# Fitting an antibody Fv to BolA-like protein 3

The surface this antibody covers on Ascaridoidea BolA-like protein 3 spans a helix bearing charged side chains, neighboring strands with exposed valine and methionine, and adjoining loops. VH lies against the helix and strands, while VL mainly meets the loops.

Target sequence: MLRLRLPRLLTANAHRALCSARSQTEGEKRITKLLQKRFPNATTIDVMDVSSGCGSMYQIVVECDDFKGLPKVRQHRMVTDTLKEEIASMHGVVVETSTPK

Starting Fv: VH: EVQLLESGGGLVQPGGSLRLSCAASGFDVDDYPTSWVRQAPGKGLEWVSSISGTKDSTYYADSVKGRFTISRDNSKNTLYLQMNSLRAEDTAVYYCAREDDSDPWVRFPGPVWGQGTTVTVSS VL: QAVLTQPASLSASPGASASLTCTLRSGISLSGYLFYWYQQKPGSPPQYLLRYFSDKYKQQGSGVPSRFSGSKDASANAGILLISGLQSEDEADYYCMILEGFPFVFGGGTKLTVL

The two are predicted to dock like this:
């Protein structure tokens, strides 16, 4: 399976000031807070609306010791169960989970 | 080695009931979202129902809501679809389908499918 | 009005390309949707082919030849399945699907004939 880490908009070199306008959307903030609450010891929680702020498609990365010893399907389920209500209004979600180095 | 096997189809009169089974092998049914998708003769695919891997959250198409119940029995590693108040338009091949465990994308029928079981609702 | 509309049939010659369209109902924005594509041969269950949201967010199904690809056509408000280098075994029914949380919404299917 392809590891999905989105490249940043590389054409933004001439528009680096516009990259600072990449503040989190309200959807990104809400999802991040829910994941922080569920995974208080996570070393990484990264939430990106990949539908241009539309809220229809997200990429979510969670790095947490809580995943140690669990198969991927269980790790993903811990994330998606936390977000059950939010996912119900999405058109897609990509979840990446890992343990810290 | 990962397999789904549907059974329980047959001929039933309108208003009758039928329970479909989907026996899983090669994985634990409580770990994966699993769906029923049906196909009427000569027609396209229609999603019917899904059950989540945890907490057994259940979902239904409007056309079956209130008449069909999805469930599973983890001790038998089997998914069920209880179909009540059957109508002629429920006539179809019923497939069960499971998500791939290595796929970071969630919530779509397949890629693991059973062979289907046929339900015919006719007087 | 159906949420997804696919032409009932399409014919193309071996070696040619077929462009299968999956059109969203008027008033639904194409850019927010992830399109899944399935192939189904007579007497068999559907087989997952691929999904496409954008060039950065797409996935080819395991064992699916690279001559199958997905895209979107903004002028037609449609997801597109392109099959290049058509072979006789590509003759099948093709379904698109979008995800609207739960429910999953399928198109009506296109029967592709390779002549």
């Amino acid at each position: 399976m392809l590891r999905l880490r989105l490249p940043r908009l590389l054409t933004a070199n001439a528009h680096r000031a516009l990259c600072s306008a990449r503040s989190q959307t309200e959807g990104e903030k809400r999802i991040t807070k829910l994941l922080q609450k569920r995974f208080p010891n996570a070393t990484t929680i990264d939430v990106m609306d990949v539908s241009s702020g539309c809220g229809s498609m997200y990429q979510i990365v969670v790095e947490c010791d809580d995943f140690k010893g669990l198969p991927k399907v269980r790790q993903h389920r811990m994330v998606t169960d936390t977000l059950k209500e939010e996912i119900a209004s999405m058109h897609g979600v990509v979840v990446e989970t890992s343990t810290p180095k | 080695e990962v397999q789904l096997l549907e059974s329980g189809g047959g001929l039933v009169q309108p208003g009758g009931s039928l329970r479909l089974s989907c026996a899983a092998s090669g994985f634990d049914v409580d770990d994966y979202p699993t769906s029923w998708v049906r196909q009427a003769p000569g027609k396209g695919l229609e999603w019917v129902s899904s059950i989540s891997g945890t907490k057994d959250s259940t979902y239904y198409a409007d056309s079956v809501k209130g008449r069909f119940t999805i469930s599973r029995d983890n001790s038998k590693n089997t998914l069920y679809l209880q179909m009540n108040s059957l109508r002629a338009e429920d006539t179809a091949v019923y497939y069960c389908a499971r998500e791939d465990d290595s796929d970071p994308w969630v919530r779509f029928p397949g890629p693991v499918w059973g062979q289907g079981t046929t339900v015919t609702v006719s007087s | 009005q159906a949420v997804l509309t696919q032409p009932a049939s399409l014919s193309a010659s071996p070696g040619a390309s077929a462009s299968l369209t999956c059109t969203l109902r008027s008033g639904i924005s194409l850019s927010g949707y992830l399109f899944y594509w399935y192939q189904q041969k007579p007497g068999s269950p559907p087989q997952y082919l691929l999904r496409y949201f954008s060039d950065k967010y797409k996935q080819q199904g395991s064992g699916v030849p690279s001559r199958f690809s997905g895209s979107k056509d903004a002028s037609a408000n449609a997801g597109i399945l392109l099959i290049s280098g058509l072979q006789s075994e590509d003759e099948a029914d093709y379904y698109c699907m979008i995800l609207e949380g739960f429910p999953f919404v399928f198109g009506g299917g296109t029967k592709l004939t390779v002549l």

All structures and binding changes described here are computational predictions, not experimental observations. Numbering is sequential along each chain. Antibody residues are marked VH or VL, and unmarked residues belong to the target. The starting Fv serves as the first lead.

## VH G53E and VL F53S

VH Gly53 grazes Arg77, while VL Phe53 rests against Val50, Ser51 and Met57. The variant is strongly disfavored by the calculation. No reliable pose emerges, but serine probably leaves uncovered the largely nonpolar patch beneath the ring.

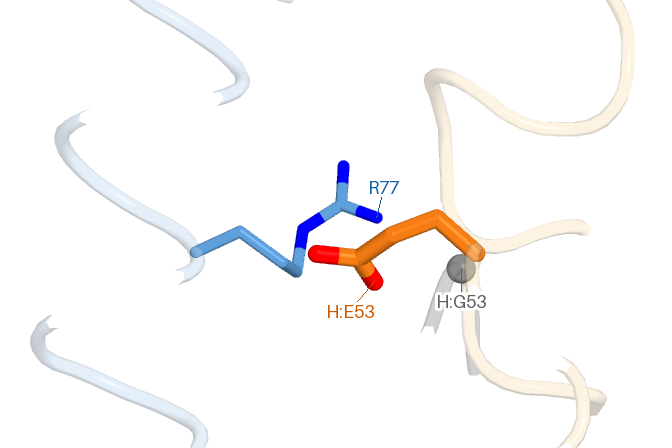
VH G53E beside Arg77, overlaid on the lead's pose, with the old residue gray, the new orange and the target blue. The close-ups each come from a single predicted structure, whose polar contacts are dashed; some don't hold up in repeat predictions, and the text doesn't count them.

## VL L34I and VL G101V

VL Leu34 touches Met57, and VL Gly101 shares a backbone hydrogen bond with Met90. These substitutions are predicted to impair binding. VL Ile34 keeps its contact, but VL Val101 meets Ser89 and loses the hydrogen bond, while VH Val106 loses Thr80. The branched valine may prevent the close backbone approach that glycine allows.

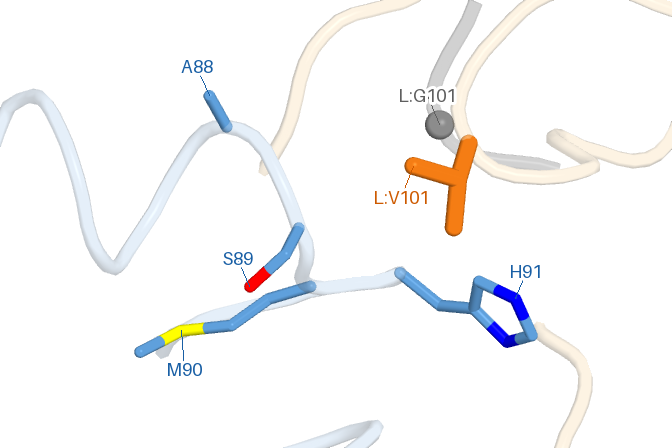
VL G101V near Ser89 and Met90, with the lead overlaid on the variant's pose.

## VH V106N and VL E100K

VH Val106 sits against Thr80 and Val93; VL Glu100 only skirts Ala88, Met90 and His91. The calculation disfavors the pair. Without a dependable structure the cause is uncertain, although placing a polar amide against nonpolar groups could be costly.

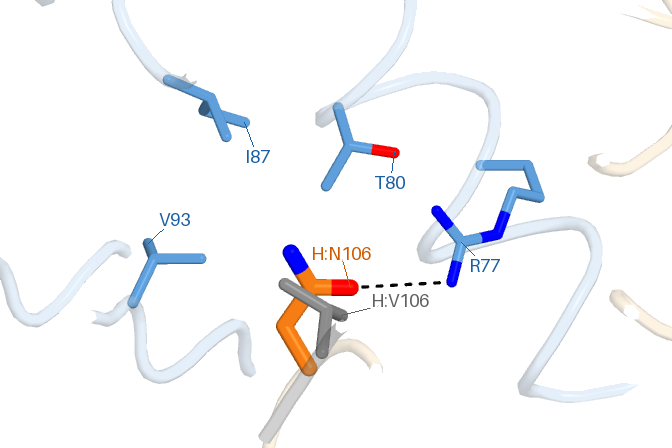
VH V106N among Arg77, Thr80, Ile87 and Val93.

## VH Y32E and VL Y33Q

VH Tyr32 covers Val73, and VL Tyr33 lies against His91. Replacing both is predicted to diminish binding sharply. The pose is unresolved, but flexible polar side chains plausibly make poor substitutes for two broad rings.

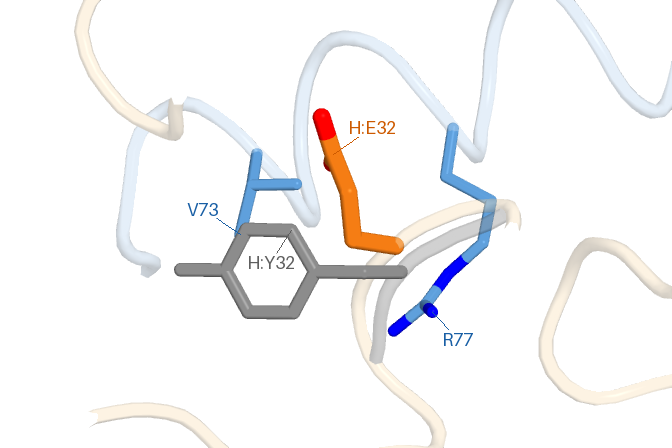
VH Y32E beside Val73 and Arg77.

## VH Y32Q and VL F53D

This variant replaces the VH Tyr32 ring on Val73 and the VL Phe53 ring on Val50, Ser51 and Met57. It is heavily disfavored by the calculation and has no trustworthy pose. Lost nonpolar contact on both chains is a likely cause, though their shares cannot be separated.

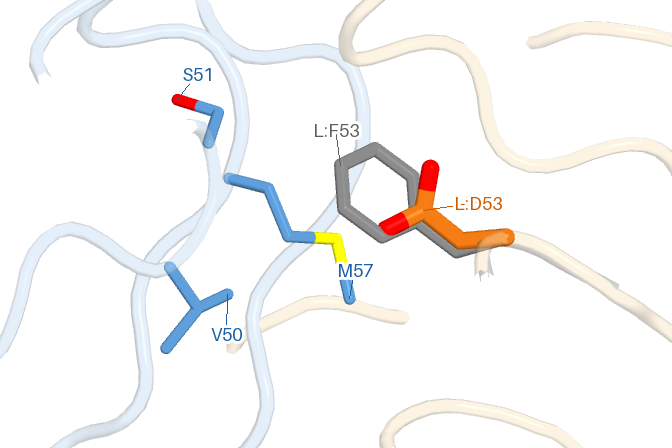
VL F53D near Val50, Ser51 and Met57, overlaid on the lead's pose.

## VH S52E and VL Y33F

VH Ser52 has no persistent target contact, whereas VL Tyr33 meets His91. Predicted binding is essentially unchanged, and the current lead stays. VH Glu52 also finds no steady partner, VL Phe33 retains His91, and VH Ser102 gains contact with Lys72. The tyrosine hydroxyl appears dispensable when the ring remains.

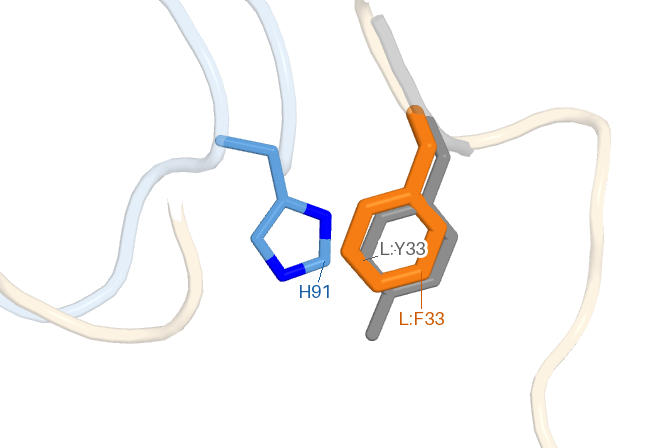
VL Y33F beside His91.

## VH G53A and VH Y59T

VH Gly53 and VH Tyr59 merely brush Arg77 and Lys84, respectively. The substitutions are predicted to impair binding severely, and no clear pose results. Such light contacts do not explain the loss. Both variants replacing this glycine fare badly, so the loop may need its small size or backbone freedom.

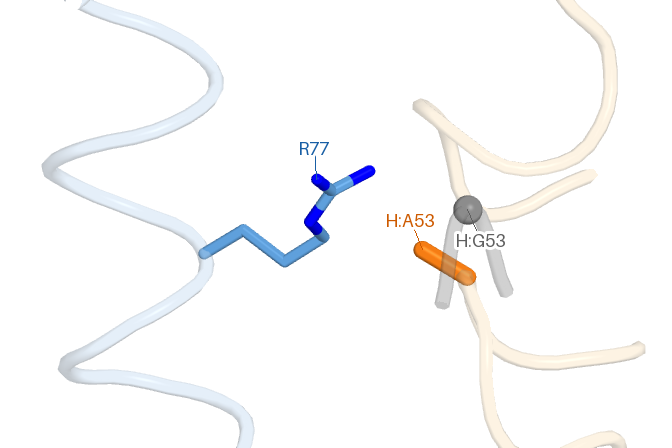
VH G53A beside Arg77.

## VL F53N and VL E100T

VL Phe53 covers Val50, Ser51 and Met57, while VL Glu100 lies at the fringe of Ala88, Met90 and His91. The calculation strongly disfavors this variant and cannot place it reliably. Asparagine, like serine and aspartate, probably cannot replace the ring's hydrophobic surface.

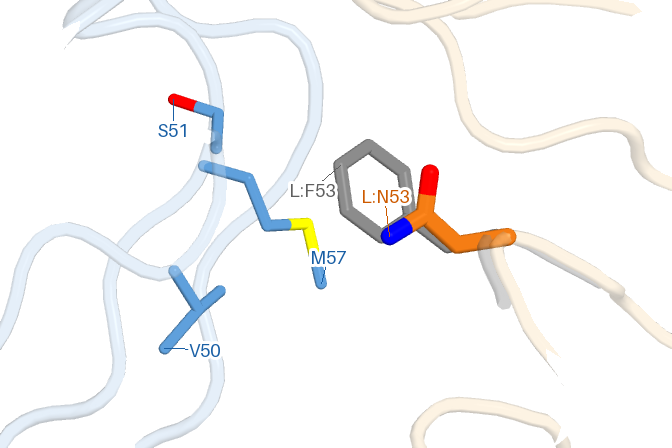
VL F53N near Val50, Ser51 and Met57, overlaid on the lead's pose.

## VL G32D and VL F53I

The VL Gly32 backbone hydrogen-bonds to Ser56 and His91, and VL Phe53 occupies the patch around Val50. A large drop in binding is predicted, with no settled pose. Because isoleucine is hydrophobic, the patch may specifically need a flat ring, although replacing the glycine could also be responsible.

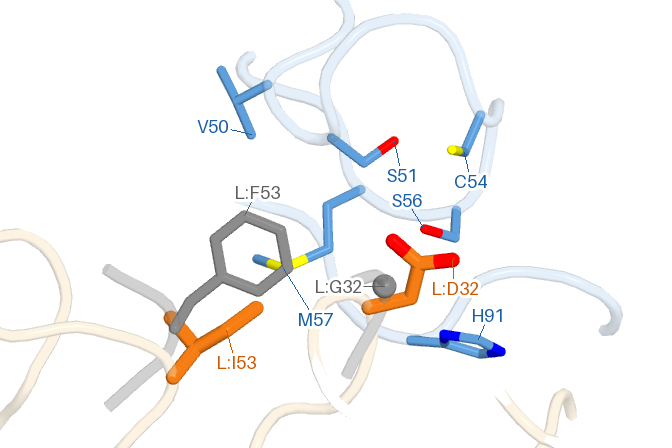
VL G32D and VL F53I with Val50, Ser56, Met57 and His91.

## VH P33W and VL L99H

VH Pro33 leans on Arg77, and VL Leu99 on His91. Together the substitutions are predicted to diminish binding. VL His99 keeps its contact and adds a hydrogen bond to the His91 backbone; VH Lys55 now meets Asp81, and VL Glu100 meets His91. However, VH Trp33 makes no lasting contact, and losing the proline against Arg77 may outweigh these gains.

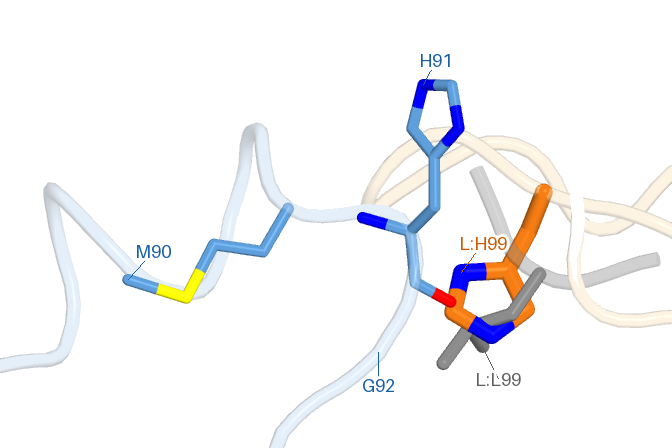
VL L99H beside Met90, His91 and Gly92.

## VH W105M and VL L99T

VH Trp105 lies across Met57 and Val94, while VL Leu99 touches His91. This pair is strongly disfavored by the calculation. Its geometry is uncertain, but two smaller side chains probably fill the interface less well.

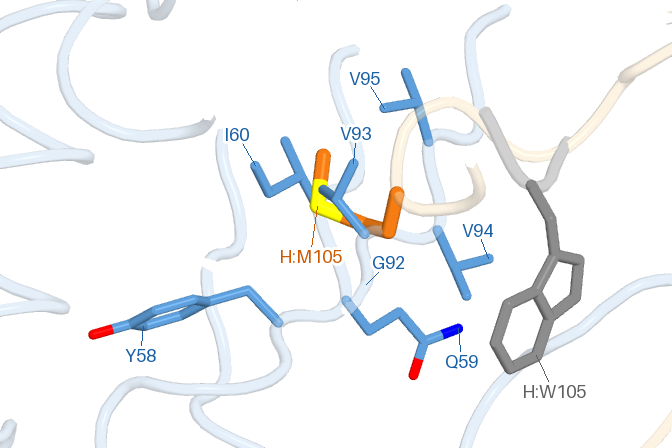
VH W105M near Val93, Val94 and Val95, overlaid on the lead's pose.

## VH P104K and VH W105Y

VH Pro104 touches Val94 and shares a backbone hydrogen bond with Val95; VH Trp105 contacts Met57 and Val94. The variant is predicted to improve binding and becomes the current lead.

VH Lys104 lies along Val94 and Glu96. VH Tyr105 takes over the backbone bond to Val95 and nestles against His76, Thr80, Val93 and Val95. VH Asp31 and VH Asp101 gain contact with Val73, and the latter hydrogen-bonds to His76. In exchange, VH Val106 leaves Thr80 and Val93, and VL Gly32 loses its bond to His91. The tyrosine seems to bridge helix and strand while lysine complements the acidic Glu96, but neither substitution can be credited alone.

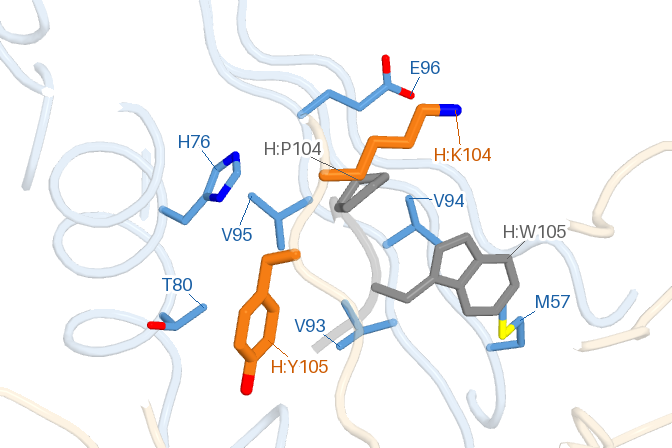
VH P104K and VH W105Y with His76, Thr80 and Val93 through Glu96.

## VH D31A and VL E100Q

In the new lead, VH Asp31 contacts Val73 and Arg74 and forms salt bridges with Arg74 and Arg77. VL Glu100 grazes His91. The changes are predicted to impair binding greatly. VH Ala31 scarcely reaches the helix, while VL Gln100 remains peripheral. Although VL Gly32 regains its His91 bond, losing both salt bridges probably dominates.

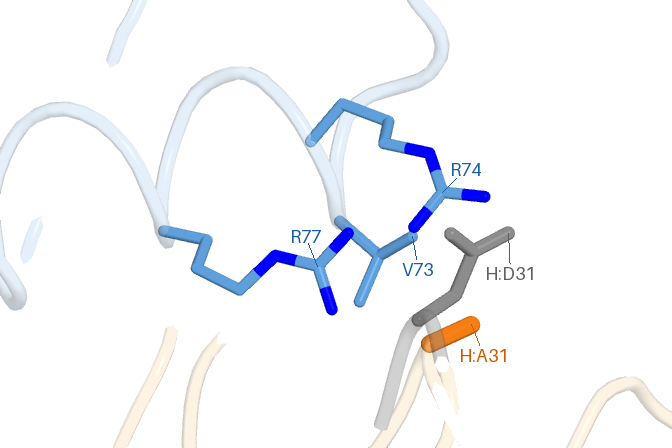
VH D31A beside Val73, Arg74 and Arg77.

## VH S102L and VH Y105M

VH Ser102 lightly touches Lys72 and His76, while VH Tyr105 spans His76, Thr80, Val93 and Val95. The calculation heavily disfavors this variant and yields no dependable pose. Both variants with methionine at VH position 105 fare poorly, suggesting a preference for a ring, though each carries a second substitution.

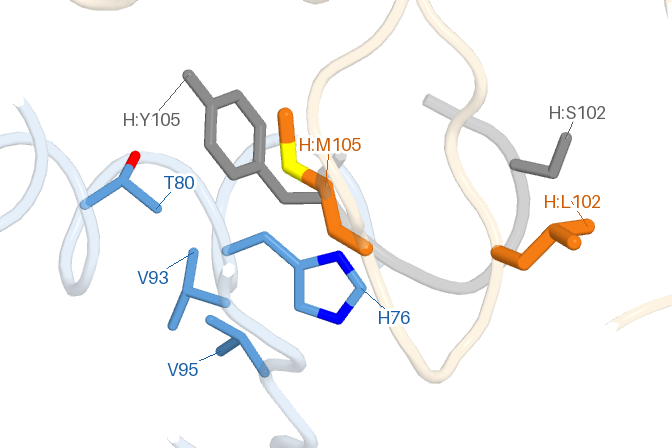
VH S102L and VH Y105M with His76, Thr80, Val93 and Val95.

## VH T54S and VL L34N

VH Thr54 hydrogen-bonds to Asp81 through both backbone and side chain, and VL Leu34 touches Met57. Predicted to boost binding, this variant becomes the current lead. VH Ser54 keeps only the side-chain bond, and VL Asn34 still meets Met57. These contacts do not explain the gain or show which substitution supplies it.

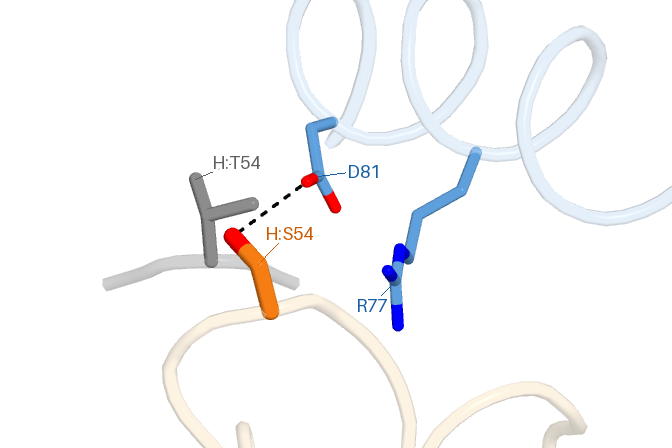
VH T54S beside Arg77 and Asp81.

## The resulting Fv and the target's preferences

The best design carries VH T54S, VH P104K, VH W105Y and VL L34N. The calculation strongly favors it over the starting Fv, with moderate confidence in the modelled interface.

Final Fv: VH: EVQLLESGGGLVQPGGSLRLSCAASGFDVDDYPTSWVRQAPGKGLEWVSSISGSKDSTYYADSVKGRFTISRDNSKNTLYLQMNSLRAEDTAVYYCAREDDSDKYVRFPGPVWGQGTTVTVSS VL: QAVLTQPASLSASPGASASLTCTLRSGISLSGYNFYWYQQKPGSPPQYLLRYFSDKYKQQGSGVPSRFSGSKDASANAGILLISGLQSEDEADYYCMILEGFPFVFGGGTKLTVL

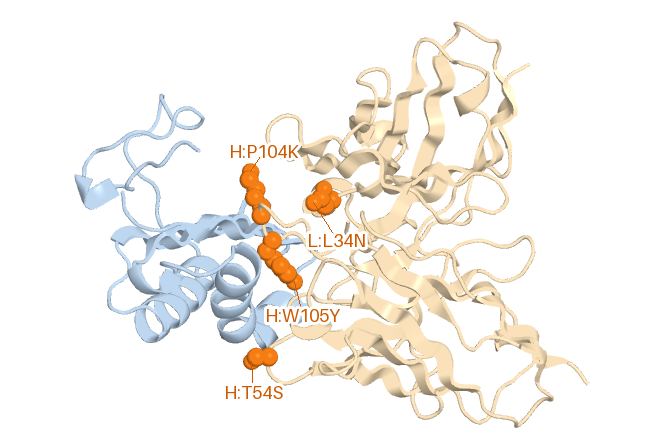
The whole final complex, with the target pale blue, the Fv pale orange and the substituted side chains as orange spheres.

Along the helix, the predictions favor an acidic VH Asp31 facing Arg74 and Arg77, an aromatic VH Tyr32 on Val73, and a small hydroxyl side chain at VH position 54 for Asp81. At the strand, they favor VH Lys104, which forms a salt bridge with Glu96 in the final model, together with VH Tyr105, which pairs with the Val95 backbone and reaches His76 and Thr80. Nonpolar VH Val106 now rests on Val94.

In VL, the favored arrangement keeps VL Phe53 over Val50, Ser51 and Met57, with VL Leu99 and either tyrosine or phenylalanine at VL position 33 against His91. The predictions argue against replacing the interface's aromatic rings with nonaromatic side chains, removing the charge of VH Asp31, or enlarging VH Gly53, VL Gly32 or VL Gly101. Because every variant changes two residues, each single-position preference remains an inference.